Antibody side chains at the surface of a SnoaL-like protein

The target is a bacterial SnoaL-like domain-containing protein: MALTEQKFKTWLSAYGRAWEARDGTAFAKLFADNALYYWTPFAEPKKGPAEIAAAFLAASNGQREIDFGARVLYVQAQLGAAHWSCAFTRARTGRRVHLDGVLVVQFDDGGKALSLREWWHTDER

The starting binder is an antibody Fv: VH: QVQLVESGGGVVQPGRSLRLSCAASGFTFSKYSMHWVRQTTGKGLEWVAIIYKKEGKQYYADSVKGRLTISRDNSKNTLYLQMNSLRVEDTALYYCARQAPYSDDEGIALDIWGQGTMVTVSS VL: DIQMTQSPSTLSASVGDRVTITCRASQSVNEWVAWYQQKPGKAPNLLIYKASNLQSGVPSRFSGSGSGTEFTLTISSLQPDDFATYYCQQMNDFLTFGQGTRVEIK

Structure prediction before any mutation:
């Protein structure tokens, strides 16, 4: 069952809503049992929904007023690529953080992410 | 000498209001994020609210959101806590506290505390 | 909310003992942990910030360590002045305090 642009948009919307709500349970549901999440190109990936949700909660628990957006760049076979942005207030400092990046997802037949890779830049004011 | 002095506590019935004040001296007040923290024998220390430096944004603990309002007047070096719709569980010693002036990489602790002002909510 | 759980709740020790208090966060808070001392009738006093940095004016017998979810406060040689309650506090997602550890002399 090939990925469509509409299916990828639906997945991206769920990803954004989970982040905006800081909802680790909803975030975990996006990933296959054996998923690999490459947070950056330099670190070991997070492995499986439980570890992915824990890392997500740790990163997002200090964020407020989270505003996620994404635009599909490419879809072929089971692979999707998107440009995404996220803005939030860092609770520790009160400063506004802007993330801008690209993600690439490979999906399983059930529409769960098997592999997620991110590249992004940050600006904090 | 750096100092914070709270005032405005008292005994009130549930549903009533109080306004707490915290007078700051000995430092440039507008350069510091400020907090309210409360303490009871049963629950220990509980963070209540932050107002970020200058006239910054405010955030609240879920237990007080919508009922308590933190504010500051930088021209008077004073922090405020407006307390509305008070409940028995709001009974506590209320401290104002200064967030330490460390760099953004280090400044997350409360380095100066007042002595507190007691709020008792009883029917 | 991030929970901070201290152990032990009460600790009895003699002057000169090495005392260790632990604090566990329910989620990672990176290095954003502080430690406070509070004596009866007084406000908390900052000891350690950012897990391991000693606040100015605090005796060198106090030290902190840890990152992520597990943190420790150590008093290398307990002194009579160290009778107090000790609190950990995270400031990664606003603030949460541990429930306190009361240190008593034997």
């Amino acid at each position: 069952m090939a990925l469509t642009e509409q299916k990828f948009k639906t997945w991206l919307s769920a990803y954004g809503r989970a982040w905006e709500a800081r909802d680790g349970t909803a975030f975990a549901k996006l990933f296959a049992d054996n998923a690999l999440y490459y947070w950056t190109p330099f670190a070991e990936p997070k492995k499986g929904p439980a570890e992915i949700a824990a890392a997500f909660l740790a990163a997002s628990n200090g964020q407020r007023e989270i505003d996620f957006g994404a635009r599909v760049l490419y879809v072929q076979a089971q692979l999707g690529a998107a440009h995404w942005s996220c803005a939030f207030t860092r609770a520790r400092t009160g400063r506004r953080v802007h993330l801008d990046g690209v993600l690439v997802v490979q999906f399983d037949d059930g529409g769960k992410a098997l592999s997620l890779r991110e590249w992004w830049h940050t600006d904090e004011r | 000498q750096v100092q914070l002095v709270e005032s405005g506590g008292g005994v009130v019935q549930p549903g009533r209001s109080l306004r707490l004040s915290c007078a700051a001296s000995g430092f440039t007040f507008s350069k510091y994020s400020m907090h309210w923290v409360r303490q009871t024998t049963g629950k220990g220390l509980e963070w209540v609210a932050i107002i970020y430096k200058k006239e910054g944004k405010q955030y609240y603990a879920d237990s007080v959101k919508g009922r308590l309002t933190i504010s500051r007047d930088n021209s008077k070096n004073t922090l405020y806590l407006q307390m509305n719709s008070l409940r028995v569980e709001d009974t506590a010693l209320y401290y104002c506290a200064r967030q330490a002036p460390y760099s953004d990489d280090e400044g997350i602790a409360l380095d100066i505390w007042g002595q507190g002002t007691m709020v008792t909510v009883s029917s | 909310d991030i929970q901070m759980t201290q152990s032990p709740s009460t600790l009895s020790a003699s002057v000169g003992d090495r005392v260790t208090i632990t604090c566990r966060a329910s989620q990672s808070v990176n290095e954003w942990v502080a430690w406070y001392q509070q004596k009866p009738g007084k406000a908390p006093n900052l000891l350690i910030y950012k897990a391991s940095n000693l606040q100015s004016g605090v005796p060198s017998r106090f030290s902190g360590s840890g990152s992520g979810t597990e943190f420790t406060l150590t008093i290398s040689s307990l002194q009579p002045d160290d009778f107090a309650t000790y609190y950990c506090q995270q400031m990664n997602d606003f603030l949460t305090f541990g429930q306190g550890t009361r240190v008593e002399i034997k």

The site centers on two target loops, one carrying Asn61, Gly62, Arg64 and Glu65, the other running from Ala91 through Arg92 into a strand at Gly94 and Arg95. Binder residues are marked HC (heavy chain) or LC (light chain) and numbered sequentially along each chain; unmarked residues are the target's. All structures and outcomes here come from computer prediction, and none from experiment. Each candidate is made from the template, the best design so far, and compared with it.

HC Tyr59 lies against Arg64 and hydrogen-bonds to Glu65, HC Ile108 rests on Arg92, and the backbone of LC Ser28 bonds to Asn61. What happens to binding with HC Y59N, HC I108L and LC S28N? It is predicted to fall sharply. The antibody can no longer be placed reliably, so there are no new contacts to read. Asparagine may be too short to do the tyrosine's work, but no swap is tested separately.

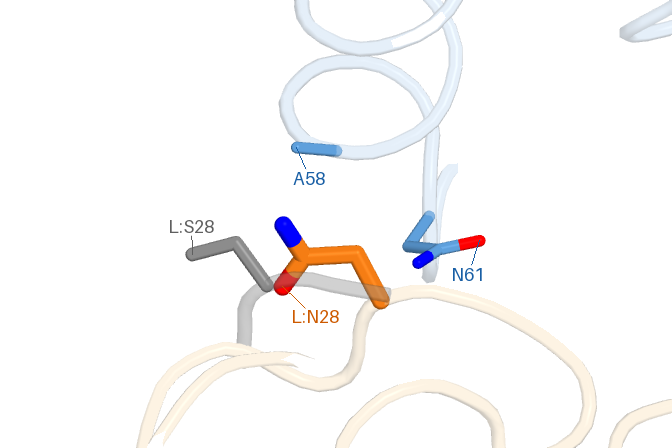
LC S28N near Ala58 and Asn61, with the old side chain gray, the new one orange and target residues blue. Only one of the repeated predictions is pictured each time, with dashes for its possible hydrogen bonds; a bond that most other predictions lack is treated as absent in the text.

LC Phe94, in CDR-L3, packs against Arg64 and Ala91. Is LC F94N worth synthesizing for tighter binding? No, it is predicted to bind worse. The asparagine only grazes Arg64 and the antibody shifts, losing the hydrogen bonds from HC Tyr59 to Glu65 and LC Asn92 to Asn61, along with LC Trp32's packing on Arg92. The ring probably helps seat the surrounding interface.

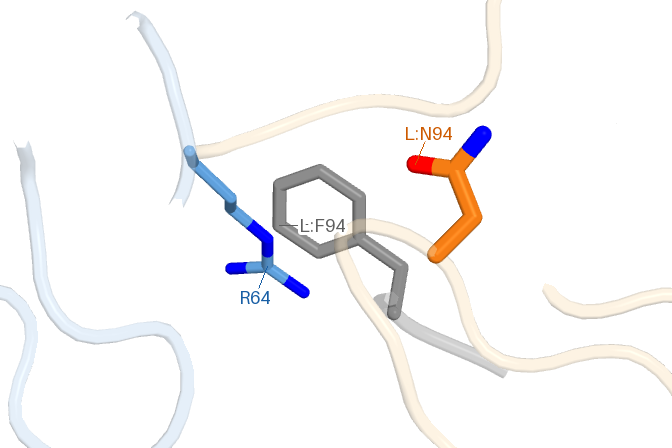
LC F94N beside Arg64, with the old binder laid onto the new pose.

HC Gly107 brushes Arg92, LC Asn92 hydrogen-bonds to Asn61, and LC Asp93 forms a salt bridge with Arg64 while touching Asn61 and Gly62. Is it true that HC G107D, LC N92S and LC D93N would impair recognition? True, modelled recognition is impaired. The serine keeps the bond to Asn61, and the new aspartate hardly engages Arg92. LC Asn93 hydrogen-bonds to Arg64 and the Asn61 backbone but cannot form a salt bridge, and HC Asp104 loses its bridge to Arg95. Lost charge pairing is a plausible cause.

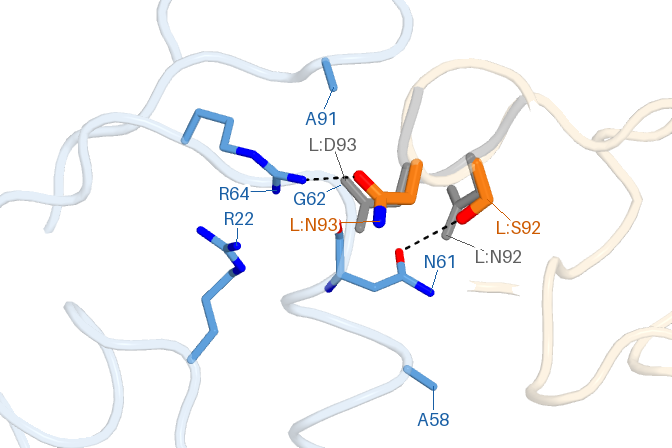
LC D93N and N92S among target residues including Arg22, Asn61, Gly62 and Arg64.

HC Lys57 pairs with Glu65, LC Trp32 leans on Arg92, and LC Asp93 pairs with Arg64. How does binding respond to HC K57R, LC W32Q and LC D93Q? It is expected to drop steeply, and no dependable arrangement emerges. Arginine preserves the lysine's charge, so the missing ring and acid are the likelier suspects.

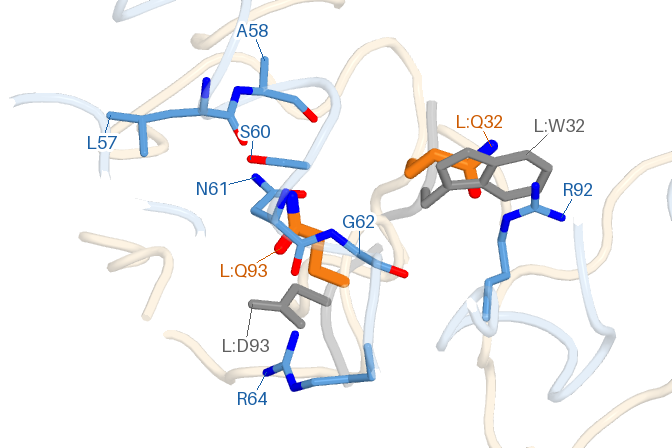
LC D93Q and W32Q laid onto the template's pose, near Asn61, Gly62, Arg64 and Arg92.

LC D93L alone replaces the acid that meets Asn61, Gly62 and Arg64. Is this candidate worth making for a tighter hold? No, its computed binding is far worse, and its position on the target is uncertain. Leucine branches like aspartate but has no charge or side-chain hydrogen bonds, which suggests that this spot depends on polar pairing with Arg64.

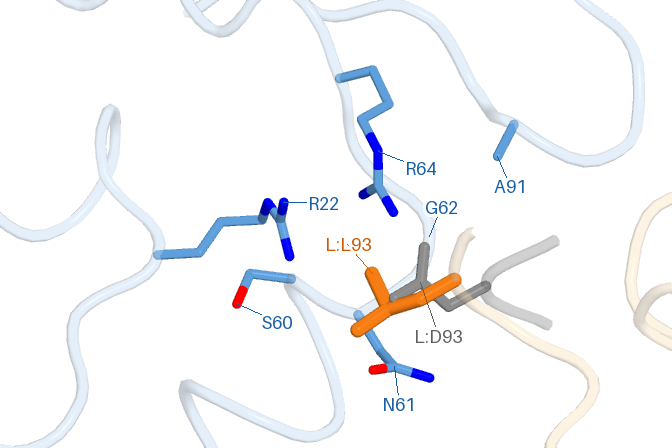
LC D93L with nearby target residues including Arg22, Asn61, Gly62 and Arg64.

LC N92V removes an amide that hydrogen-bonds to Asn61. Would it impair recognition? No, recognition is predicted to improve, and this candidate becomes the template. Valine packs against Asn61, although HC Asp104 loses its bridge to Arg95 and LC Trp32 its packing on Arg92. A compact nonpolar group may serve better than a hydrogen bond that competes with water, but the contacts alone do not explain the gain.

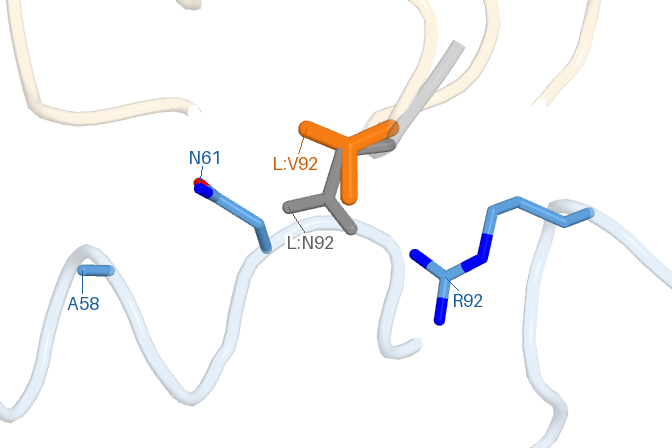
LC N92V with Ala58, Asn61 and Arg92 of the target.

HC Gly107, in CDR-H3, makes only glancing contact with Arg92. What does HC G107R do to binding? Predicted binding goes down a long way, with no trustworthy placement. A bulky positive group probably crowds the loop or repels Arg92. The earlier candidate with aspartate here also lost ground, so glycine's size or flexibility may matter.

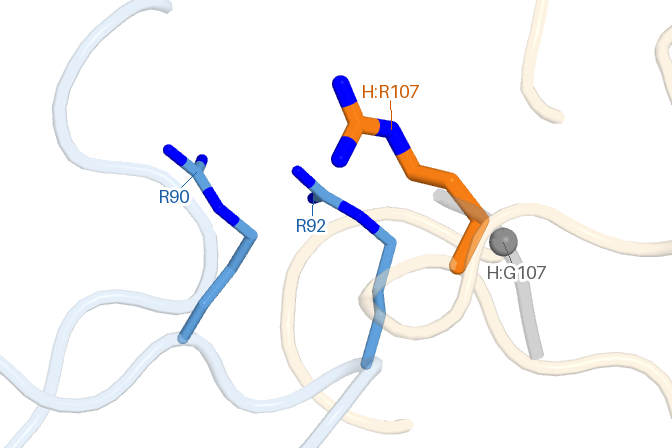
HC G107R laid onto the template's pose, beside Arg90 and Arg92.

HC Tyr52, in CDR-H2, hydrogen-bonds to the Ala91 backbone and lies across Ala91, Thr93 and Gly94. Does HC Y52R merit synthesis as a tighter binder? No, it is expected to bind less well. Arginine keeps the backbone bond but packs only on Gly94. HC Tyr59 loses its packing on Arg64 and Thr89, and HC Gln99 its bond to the Arg92 backbone. Contacts regained by HC Asp104, LC Ile2 and LC Trp32 do not compensate, perhaps because a flat ring fits this turn better.

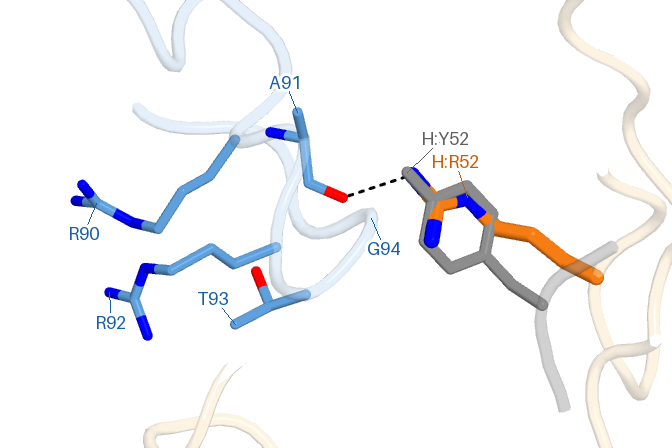
HC Y52R against the target stretch from Arg90 to Gly94.

HC Ile50 and HC Asp105 just reach Ala91 and Arg92 respectively, while LC Gln27 hydrogen-bonds to Asn61 and the Leu57 backbone. Is it true that HC I50F, HC D105S and LC Q27W would harm recognition? True, and the predicted harm is large. No reliable complex is obtained. The added rings may not fit, and tryptophan is unlikely to reproduce glutamine's bonds, but the causes cannot be separated.

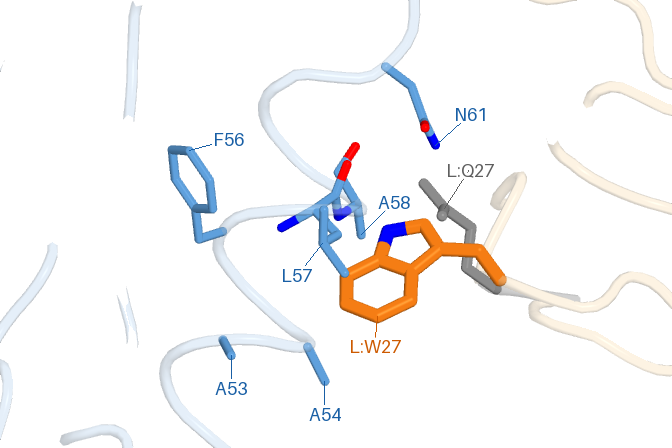
LC Q27W laid onto the template's pose, near target residues including Leu57, Ala58 and Asn61.

HC Ile108 touches Arg92, the LC Ser28 backbone bonds to Asn61, and LC Phe94 covers Arg64 and Ala91. Where does binding go with HC I108V, LC S28G and LC F94N? Far down, in the prediction. Valine and glycine preserve the old contacts, while LC Asn94 trades packing for a hydrogen bond to Arg64. HC Tyr52 also gains a bond to Arg64, and HC Asp104 a bridge to Arg95. Since F94N hurt by itself earlier, the lost ring probably contributes.

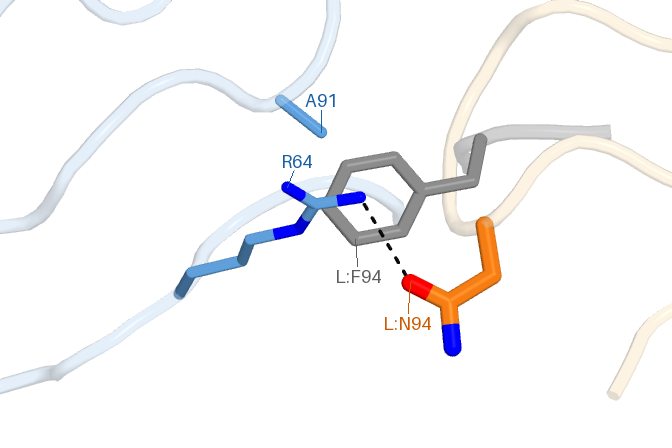
LC F94N with Arg64 and Ala91.

HC Lys54, in CDR-H2, has no lasting contact with the target. Is HC K54E worth synthesizing for tighter binding? Yes, predicted binding improves, and the swap joins the template. The glutamate has no steady partner in this candidate either, so direct contacts offer no explanation. Reversing the charge may suit a surface bearing Arg92 and Arg95.

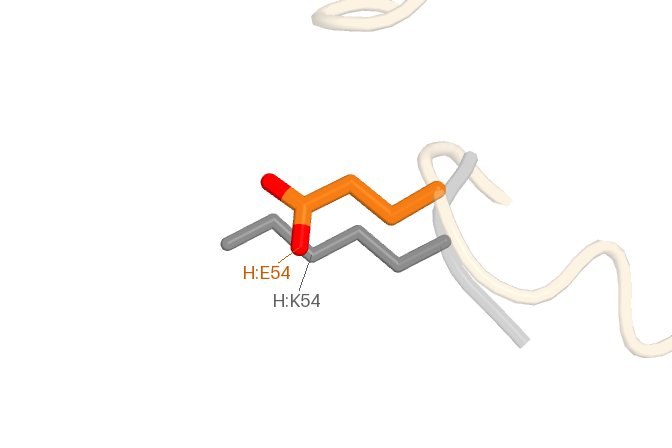
HC K54E, with no target residue close enough to be drawn.

HC Ile108 rests on Arg92, whereas HC Glu55 and LC Met91 make no consistent contact. Would HC E55N, HC I108L and LC M91E impair recognition? No, computed recognition improves, and all three swaps enter the template. The asparagine hydrogen-bonds to the Gly94 backbone, the leucine packs on Ala91 as well as Arg92, and the glutamate skims Arg92. HC Asp105 also gains a salt bridge to Arg92. A closer fit around this loop seems responsible, though no single swap can take the credit. I108L also appeared in the first candidate, so a poor combination need not rule out each member.

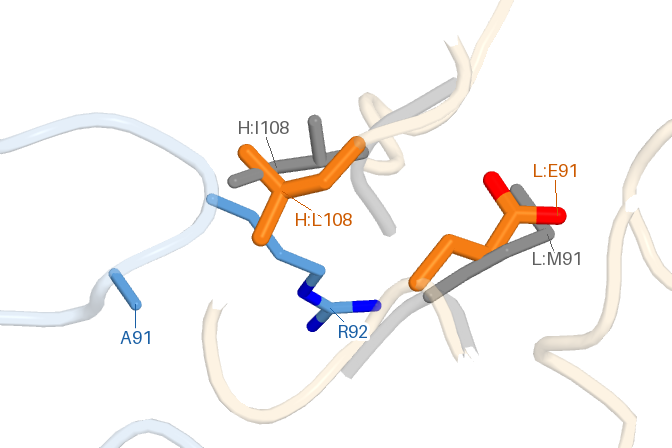
HC I108L and LC M91E around Ala91 and Arg92.

LC Glu31, in CDR-L1, has no regular partner on the target. What happens to binding with LC E31D? It is predicted to stay about level, so the template is kept. The shorter acid likewise finds no partner and preserves the charge. The bridge from HC Asp105 to Arg92 disappears, which suggests that it is not essential.

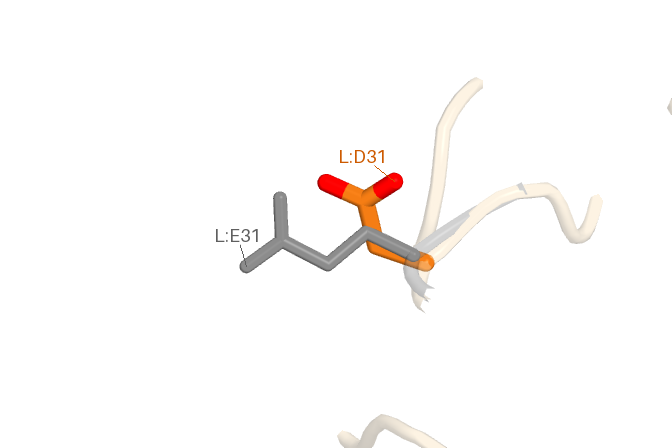
LC E31D, with no target residue near enough to show.

In the current template, HC Glu54 forms a salt bridge with Arg95, LC Val29 grazes Asn61, and LC Phe94 sits on Arg64 and Ala91. Is a candidate with HC E54S, LC V29F and LC F94I worth making? No, its expected binding is much weaker. Serine exchanges the bridge for a bond to the Thr93 backbone, LC Phe29 still scarcely meets Asn61, and isoleucine packs only on Arg64. HC Asp105 loses its bridge, HC Leu108 its packing on Ala91 and LC Asp93 its packing on Asn61. Lost charge pairing and looser packing may both count.

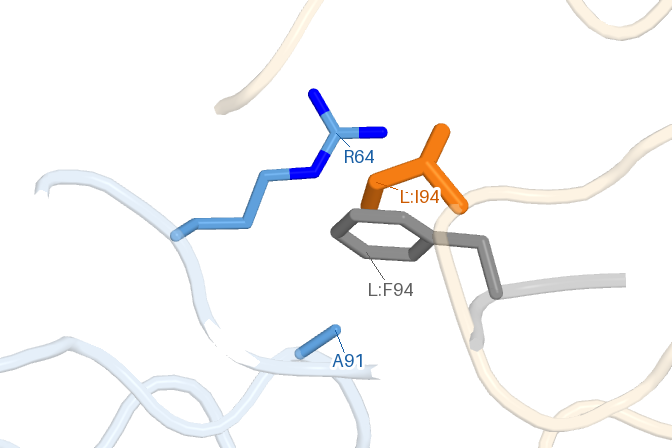
LC F94I beside Arg64 and Ala91.

HC Lys57 bridges to Glu65 and both bonds to and packs on Thr89. LC Ser28 holds Asn61 through its backbone, and LC Phe94 meets Arg64 and Ala91. Is it true that HC K57H, LC S28R and LC F94I would impair recognition? True, predicted recognition suffers greatly. LC Arg28 keeps the backbone bond and adds contact with Ala58, and isoleucine reaches both of the ring's partners, but histidine hardly reaches Glu65 or Thr89. HC Leu108 and LC Asp93 again lose packing on Ala91 and Asn61. Losing lysine's reach and charge is a likely cause, though the other swaps may share the blame.

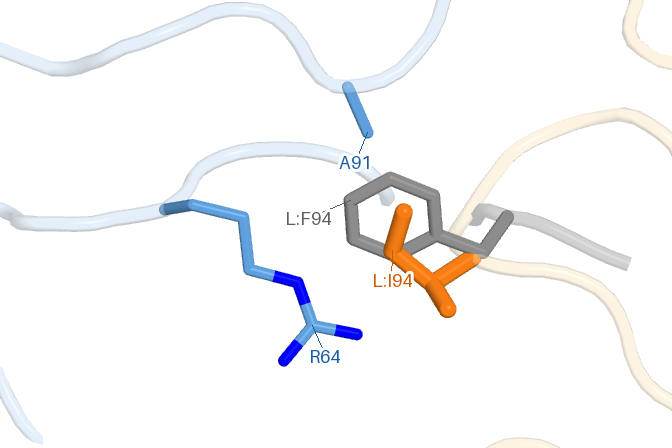
LC F94I in this candidate, with Arg64 and Ala91.

The best design overall carries HC K54E, E55N and I108L with LC M91E and N92V, and is predicted to bind far better than the start: VH: QVQLVESGGGVVQPGRSLRLSCAASGFTFSKYSMHWVRQTTGKGLEWVAIIYKENGKQYYADSVKGRLTISRDNSKNTLYLQMNSLRVEDTALYYCARQAPYSDDEGLALDIWGQGTMVTVSS VL: DIQMTQSPSTLSASVGDRVTITCRASQSVNEWVAWYQQKPGKAPNLLIYKASNLQSGVPSRFSGSGSGTEFTLTISSLQPDDFATYYCQQEVDFLTFGQGTRVEIK

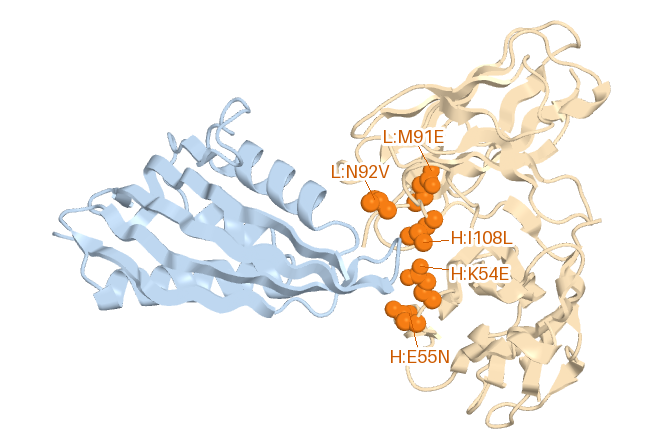
The whole final complex, with the target pale blue, the binder pale orange and side chains that differ from the start as orange spheres.

The predictions favor a binder that grips both target loops. Around Asn61 and Arg64, they favor compact, nonpolar LC Val92, acidic LC Asp93 (which bridges to Arg22 and Arg64 in the final design) and aromatic LC Phe94. Across Ala91 to Gly94, they favor the ring of HC Tyr52, with glycine at HC 107 and an acid at HC 54. Single swaps support each of these choices.

The evidence is less direct, coming from combined swaps, for HC Lys57 and HC Tyr59 facing Glu65, HC Asn55 at Gly94, HC Leu108 and LC Trp32 against Arg92, and LC Gln27 at Asn61. The predictions disfavor removing the acid that faces Arg64, trading interface rings for polar side chains, and adding arginine beside the Arg92 loop.